The starting design is a helical minibinder of 91 residues, modelled against an iron-sulfur cluster biosynthesis family protein from Clostridium. Its third and fourth helices lie against a set of target strands and their neighbouring loops, with a smaller contribution from the second helix.

Target sequence: MNINIDEKAKEALIKLGANSQDEYVRIKATLSCGVSYYELFTDFKREDDKVFNIDGIKFVLDEYSEKACDNTTIFYDRDKYINGFYIKENK

Starting binder sequence: PSMEERIVLVLFKEILELINQPDYKEYVEDMIDVVKFYYEIAPEKNKSDVNIAYQALLVILDPDASEEEVEAHREAFIEVLEKLIVALENQ

Folding the sequences together gives this model.
């Protein structure tokens, strides 16, 4: 798996999971005008989801989101991003 | 629709006109403020689209973004803004 979690994002994800009854963190990628936008939130597993365990955090992604998240890093900045989380492609 | 939603609808329509002008970047920080305000009052069904609008504007402001990247995010912003305007008109 080629997704990394920045240390501040890992701390935020652990806190997010601790405050939720949902078992997974969903990463949802949406394609618009040739570019992907990402959203992270807690969710349950759906039938067609891919499941990953990264740094002890359980993720669910649909097929498109899995491809979009390959070779990326999850970051967290509550001051810049509405929900704090953002994803960038690795160089 | 609430008083706040009526105000947001007027502002979103003004933003749609401004984003199509050659000097639109002068107003992007103001557009961000309006989008952030709506995020706080938007129904859950609209929040993913508001998040896309917000993220697109952040890329447009990024001094390291290429002209091609900025244009792609401007187009994505227009698409999602039009969708949100329709959603607000139908409430």
């Amino acid at each position: 798996m080629n997704i990394n979690i920045d240390e501040k994002a890992k701390e935020a994800l652990i806190k997010l999971g601790a405050n939720s009854q949902d078992e997974y963190v969903r990463i949802k990628a949406t394609l618009s005008c040739g570019v992907s936008y990402y959203e992270l939130f807690t969710d349950f597993k759906r039938e067609d989801d891919k499941v990953f365990n990264i740094d002890g955090i359980k993720f669910v992604l649909d097929e498109y989101s899995e491809k979009a998240c390959d070779n990326t890093t999850i970051f967290y900045d509550r001051d810049k991003y509405i929900n704090g989380f953002y994803i960038k492609e690795n160089k | 629709p609430s008083m706040e939603e009526r105000i947001v609808l007027v502002l979103f329509k003004e933003i749609l006109e401004l984003i199509n002008q050659p000097d639109y970047k002068e107003y992007v920080e103001d557009m961000i403020d309006v989008v952030k305000f709506y995020y706080e009052i938007a129904p859950e069904k609209n929040k993913s689209d508001v998040n896309i609008a917000y993220q697109a504007l952040l890329v447009i402001l990024d001094p390291d973004a290429s002209e091609e990247e900025v244009e792609a995010h401007r187009e994505a912003f227009i698409e999602v803004l039009e969708k949100l305007i329709v959603a607000l008109e139908n409430q």

The target's Tyr37 projects from a strand and is surrounded by the binder's Ile52, Gln55, Ala56, His73 and Ala76. Helix 4 also covers the target's Ser32, Cys33 and Val35. Elsewhere, the binder's Tyr39, Tyr54 and Leu58 meet the target loop that runs from Lys80 to Asn83, and its Ser48 forms a hydrogen bond with the target's Glu39. Every structure and every effect on binding described here is a computed prediction, not a measurement.

## Step 1: A76S

Ala76, on binder helix 4, rests against the target's Ser32, Cys33 and Tyr37. Replacing it with serine is predicted to improve binding, and the substitution is carried forward. Ser76 stays against Tyr37 and forms hydrogen bonds with it and with both the side chain and backbone of Ser32. The hydroxyl probably helps by satisfying nearby polar groups while adding very little volume.

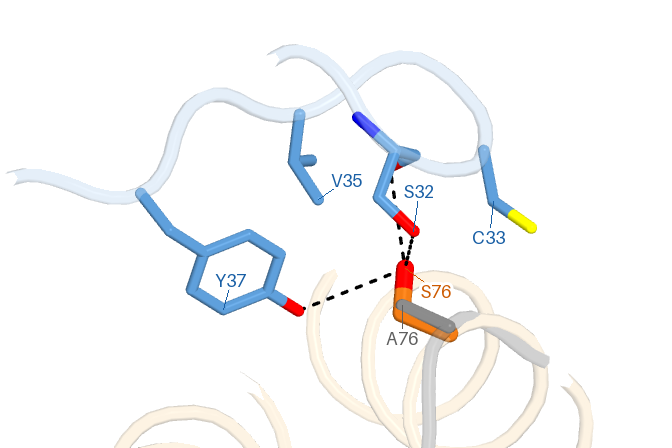
A76S beside the target's Ser32, Cys33, Val35 and Tyr37, with the old side chain in gray, the new one in orange and target residues in blue. Only one of the repeated predictions is pictured each time, with dashes for its possible hydrogen bonds; the text counts only contacts that most of the models share.

## Step 2: S76V

Valine replaces the binder's new Ser76, the hydrogen-bonding partner of the target's Ser32 and Tyr37. Predicted affinity falls sharply, and serine stays. The binder can no longer be placed reliably on the target, so no new contacts can be described. Valine lacks the hydroxyl and branches close to the backbone, and either feature could be responsible.

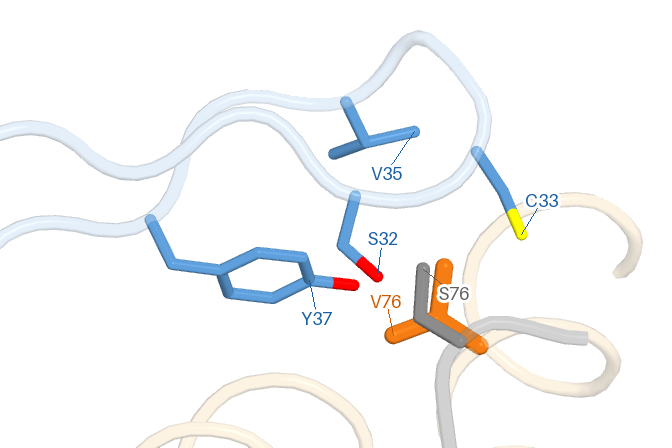
S76V with the target's Ser32, Cys33, Val35 and Tyr37.

## Step 3: K36V

Lys36, on binder helix 2, only grazes the target's Ile82. Valine here is predicted to be deleterious and is not kept. The shorter side chain makes no lasting contact with the target. So marginal a contact explains little, though valine's low preference for helices may unsettle this part of the binder.

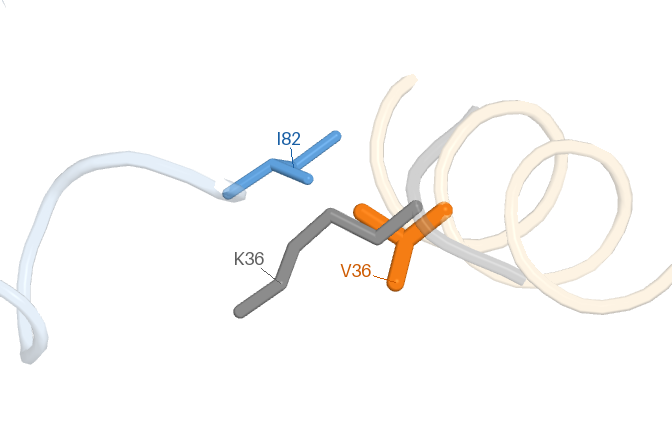
K36V near the target's Ile82.

## Step 4: S76N

Asparagine puts an amide in place of the binder's Ser76 hydroxyl, which bonds to the target's Ser32 and Tyr37. The substitution is predicted to destabilize the complex greatly and is discarded. No dependable arrangement of the two proteins emerges. Since asparagine can both donate and accept hydrogen bonds, polarity alone seems insufficient here, and size or geometry probably matters too.

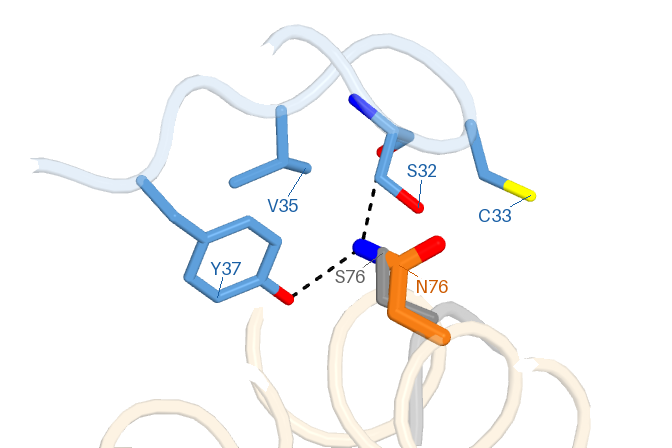
S76N among the target's Ser32, Cys33, Val35 and Tyr37.

## Step 5: N51F

In the best design so far, Asn51 of helix 3 forms a hydrogen bond with the backbone of the target's Tyr38. With phenylalanine in its place the modelled interaction gets weaker, so asparagine remains. The ring lies against the target's Glu39 and Ile82 but cannot make the backbone bond. Hydrogen bonds from binder Tyr39 to target Asn83 and from binder Ser48 to target Glu39 also disappear. The added packing apparently fails to repay these polar losses.

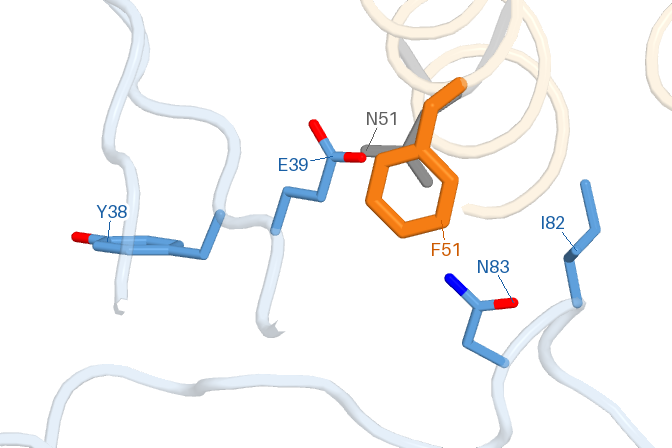
N51F with the target's Tyr38, Glu39, Ile82 and Asn83.

## Step 6: S76Q

The binder's Ser76, bonded to the target's Ser32 and Tyr37, becomes the longer and more flexible glutamine. This is predicted to impair binding severely, and the design keeps serine. The binder's position on the target becomes uncertain. Partners close enough for serine to reach probably leave no room for an amide on a long tether.

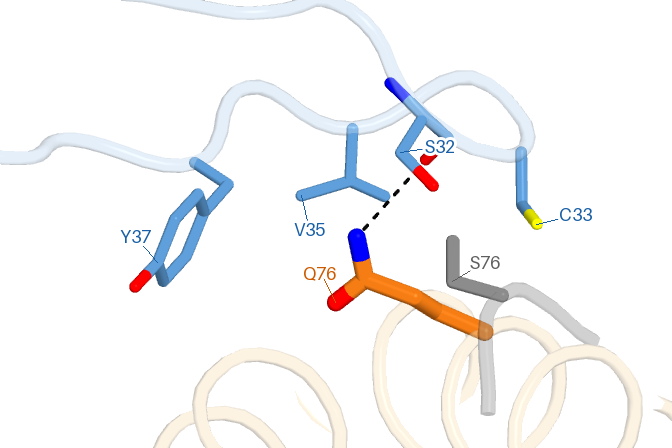
S76Q beside the target's Ser32, Cys33, Val35 and Tyr37.

## Step 7: S76M

Methionine brings an unbranched, nonpolar chain to the spot where the binder's Ser76 meets the target's Ser32 and Tyr37. The modelled interaction gets much weaker, and the substitution is dropped. There is no trustworthy bound structure to inspect. Although methionine adapts to many cavities, its flexibility seems unable to offset the extra bulk and the missing hydroxyl.

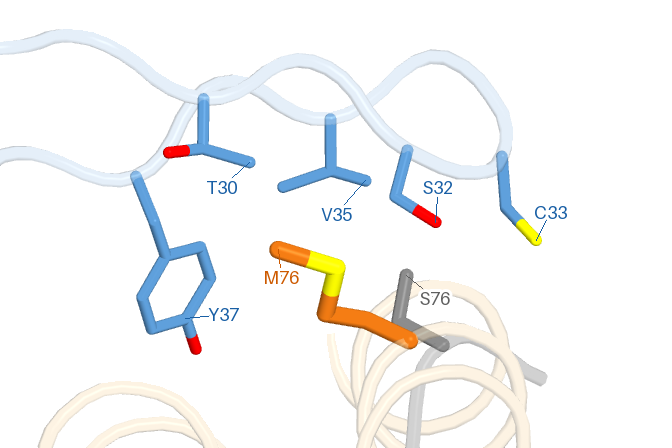
S76M with the target's Thr30, Ser32, Cys33, Val35 and Tyr37.

## Step 8: H73M

His73, about a turn from Ser76 on binder helix 4, lies against the target's Val35 and Tyr37 and forms a hydrogen bond with the tyrosine. Methionine is predicted to be strongly deleterious, so histidine is retained. The variant has no well-defined placement on the target. A plausible reason is that histidine supplies a flat packing surface and a polar nitrogen together, a combination methionine cannot reproduce.

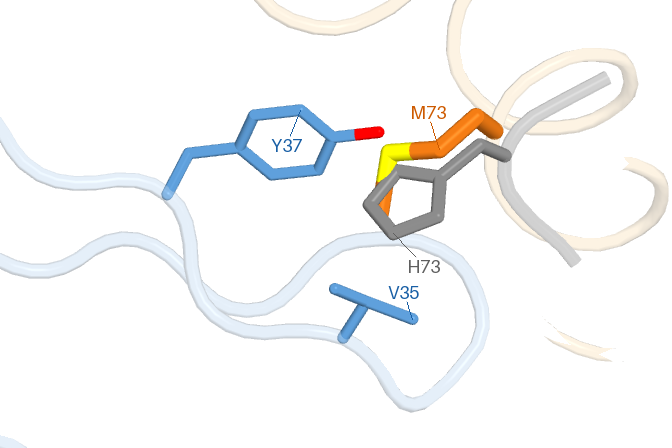
H73M next to the target's Val35 and Tyr37.

## Step 9: L58S

Leu58, on binder helix 3, leans on Lys80 and Tyr81 in the target loop. Predicted affinity falls when it becomes serine, and leucine stays. Ser58 only just reaches the same residues. The loss probably reflects reduced nonpolar contact, since leucine can cover an aromatic ring or the hydrocarbon part of a lysine far better than serine can.

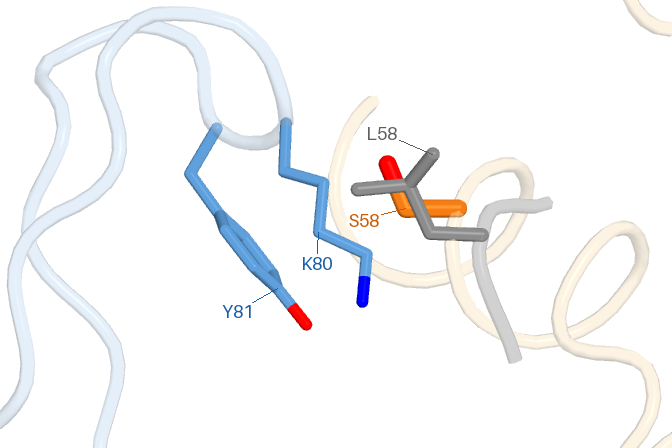
L58S facing the target's Lys80 and Tyr81.

## Step 10: S76L

Leucine takes the place of the binder's Ser76 against the target's Ser32 and Tyr37. A large destabilization of the complex is predicted, leaving the best design so far unchanged. Once more the bound arrangement is unresolved. Alanine is accommodated here without any hydroxyl, which suggests that leucine's bulk is a large part of the problem.

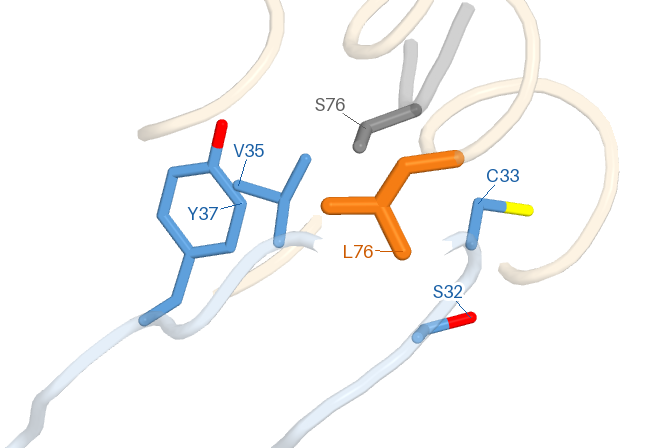
S76L among the target's Ser32, Cys33, Val35 and Tyr37.

## Step 11: V80I

Val80 sits a turn beyond Ser76 on binder helix 4 and has no persistent contact with the target. With isoleucine, predicted affinity rises greatly, and A76S/V80I becomes the best design so far. Ile80 brushes the target's Ser32, and elsewhere the binder's Asn51 gains a hydrogen bond to the target's Glu39. These modest changes do not fully explain so large an effect. The extra carbon may improve packing at the edge of the site and help seat the helices.

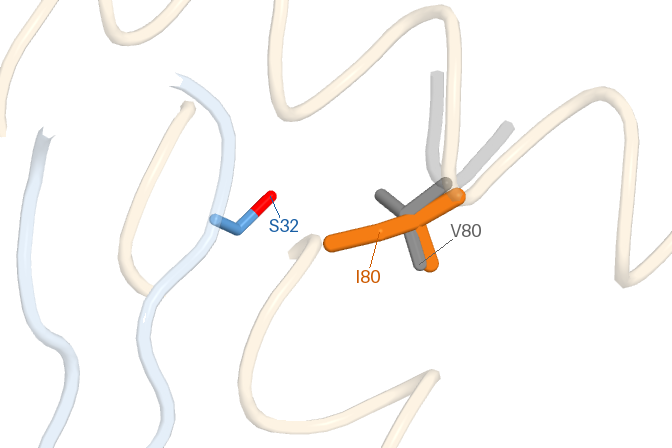
V80I near the target's Ser32.

## Step 12: I52K

Ile52, on binder helix 3, fits against the target's strand residues Thr30 and Tyr37. Lysine is predicted to impair binding greatly and is not adopted. Lys52 still touches Tyr37 and forms a hydrogen bond with Thr30. The binder's Asp62 gains a salt bridge to target Lys88, and its Ile80 reaches Tyr37. However, binder His73 loses both its packing and its hydrogen bond with Tyr37, and binder Glu75 leaves target Cys33. A long, charged side chain here appears to disturb the fit around the tyrosine at a cost the new contacts cannot cover.

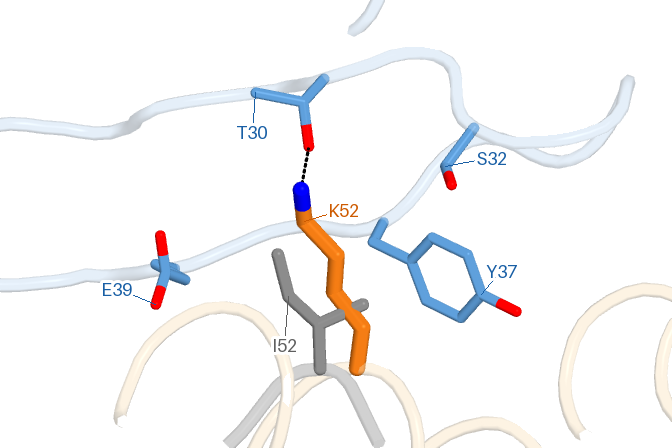
I52K with the target's Thr30, Ser32, Tyr37 and Glu39.

## Step 13: A72M

Ala72, on binder helix 4, makes only glancing contact with the target's Cys33 and Val35. Methionine is predicted to be roughly neutral, and the design keeps alanine. Met72 extends over the target's Gly34 and Val35. There seems to be room at this position, but the added contact may only balance the cost of ordering a flexible side chain.

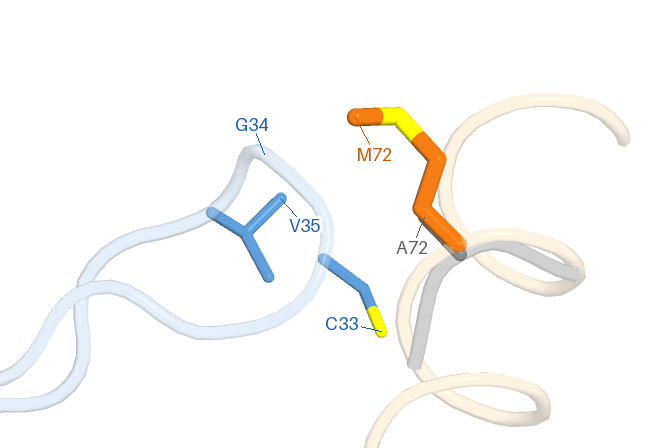
A72M beside the target's Cys33, Gly34 and Val35.

## Step 14: S48Q

Ser48, on binder helix 3, forms a hydrogen bond with the target's Glu39. Glutamine makes the modelled interaction far weaker and is set aside. Gln48 bonds to the target's Thr30 instead. The longer side chain probably overshoots the carboxylate, and a bond to a neutral hydroxyl may be a poor exchange for one to a charged group.

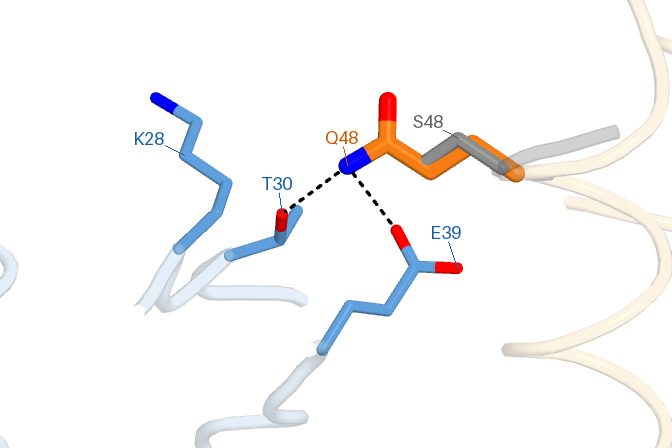
S48Q with the target's Lys28, Thr30 and Glu39.

## Step 15: S76V

Valine again replaces Ser76, now in the binder carrying Ile80, where the serine bonds to the target's Ser32 and Tyr37 and lies against the tyrosine. Predicted affinity falls steeply, and serine is kept. This time the contacts can be seen: Val76 touches the target's Ser32, Cys33 and Tyr37 without the hydrogen bonds, while binder Glu75 loses contact with Cys33. This supports the inference that valine both removes polar interactions and crowds its surroundings.

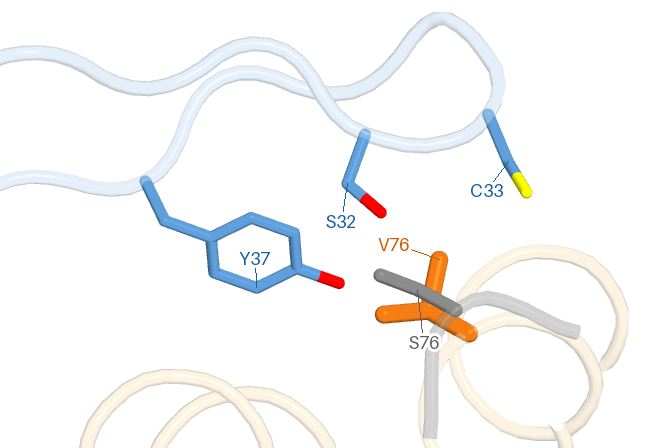
S76V against the target's Ser32, Cys33 and Tyr37.

## Step 16: V59G

Val59, on binder helix 3, makes no sustained contact with the target. Removing its side chain is predicted to stabilize the complex, and glycine is carried forward. Gly59 has no steady partner either, but Asp62 in the following binder loop gains a salt bridge to the target's Lys88. The effect is presumably indirect. Glycine usually weakens a helix, but near the helix end it may let the adjoining loop settle closer to the target.

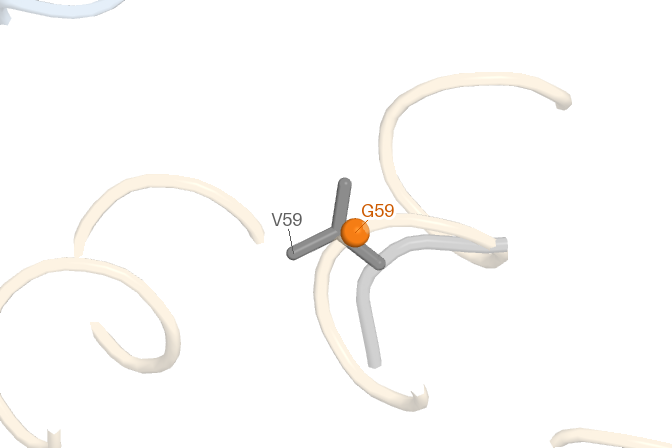
V59G, with no target residue close enough to be drawn.

## The resulting design

The best design overall is V59G/A76S/V80I, whose predicted binding is much stronger than that of the starting design. Its interface is modelled with confidence.

Final binder sequence: PSMEERIVLVLFKEILELINQPDYKEYVEDMIDVVKFYYEIAPEKNKSDVNIAYQALLGILDPDASEEEVEAHRESFIEILEKLIVALENQ

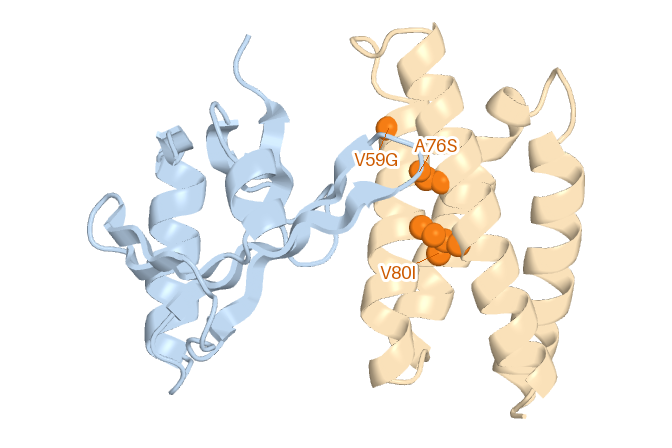
The whole final complex, with the target in pale blue, the binder in pale orange and the side chains that differ from the start as orange spheres.

The predictions favor a binder that closely surrounds the target's Tyr37. On the binder, this means a nonpolar isoleucine at 52, a histidine at 73 that both packs and hydrogen-bonds, and a serine at 76 that links Tyr37 to the target's Ser32. Position 76 appears to have little spare room: alanine is tolerated, but every larger residue tried, polar or not, is predicted to be strongly deleterious. The binder's Gln55 and Ala56 complete the enclosure, although no substitution tests them.

Around this centre, the predictions favor short polar side chains at binder positions 48 and 51, near the target's Glu39, and leucine at 58 against the target's Lys80 and Tyr81. The binder's Tyr39 and Tyr54, also untested, hold the same target loop. Positions with little direct contact matter as well, with isoleucine preferred at 80, glycine at 59 and lysine at 36, each over valine. The changes to avoid are bulk at 76, lysine at 52, methionine at 73, a small polar residue at 58, and larger side chains at 48 or 51 that gain a contact by giving up established hydrogen bonds.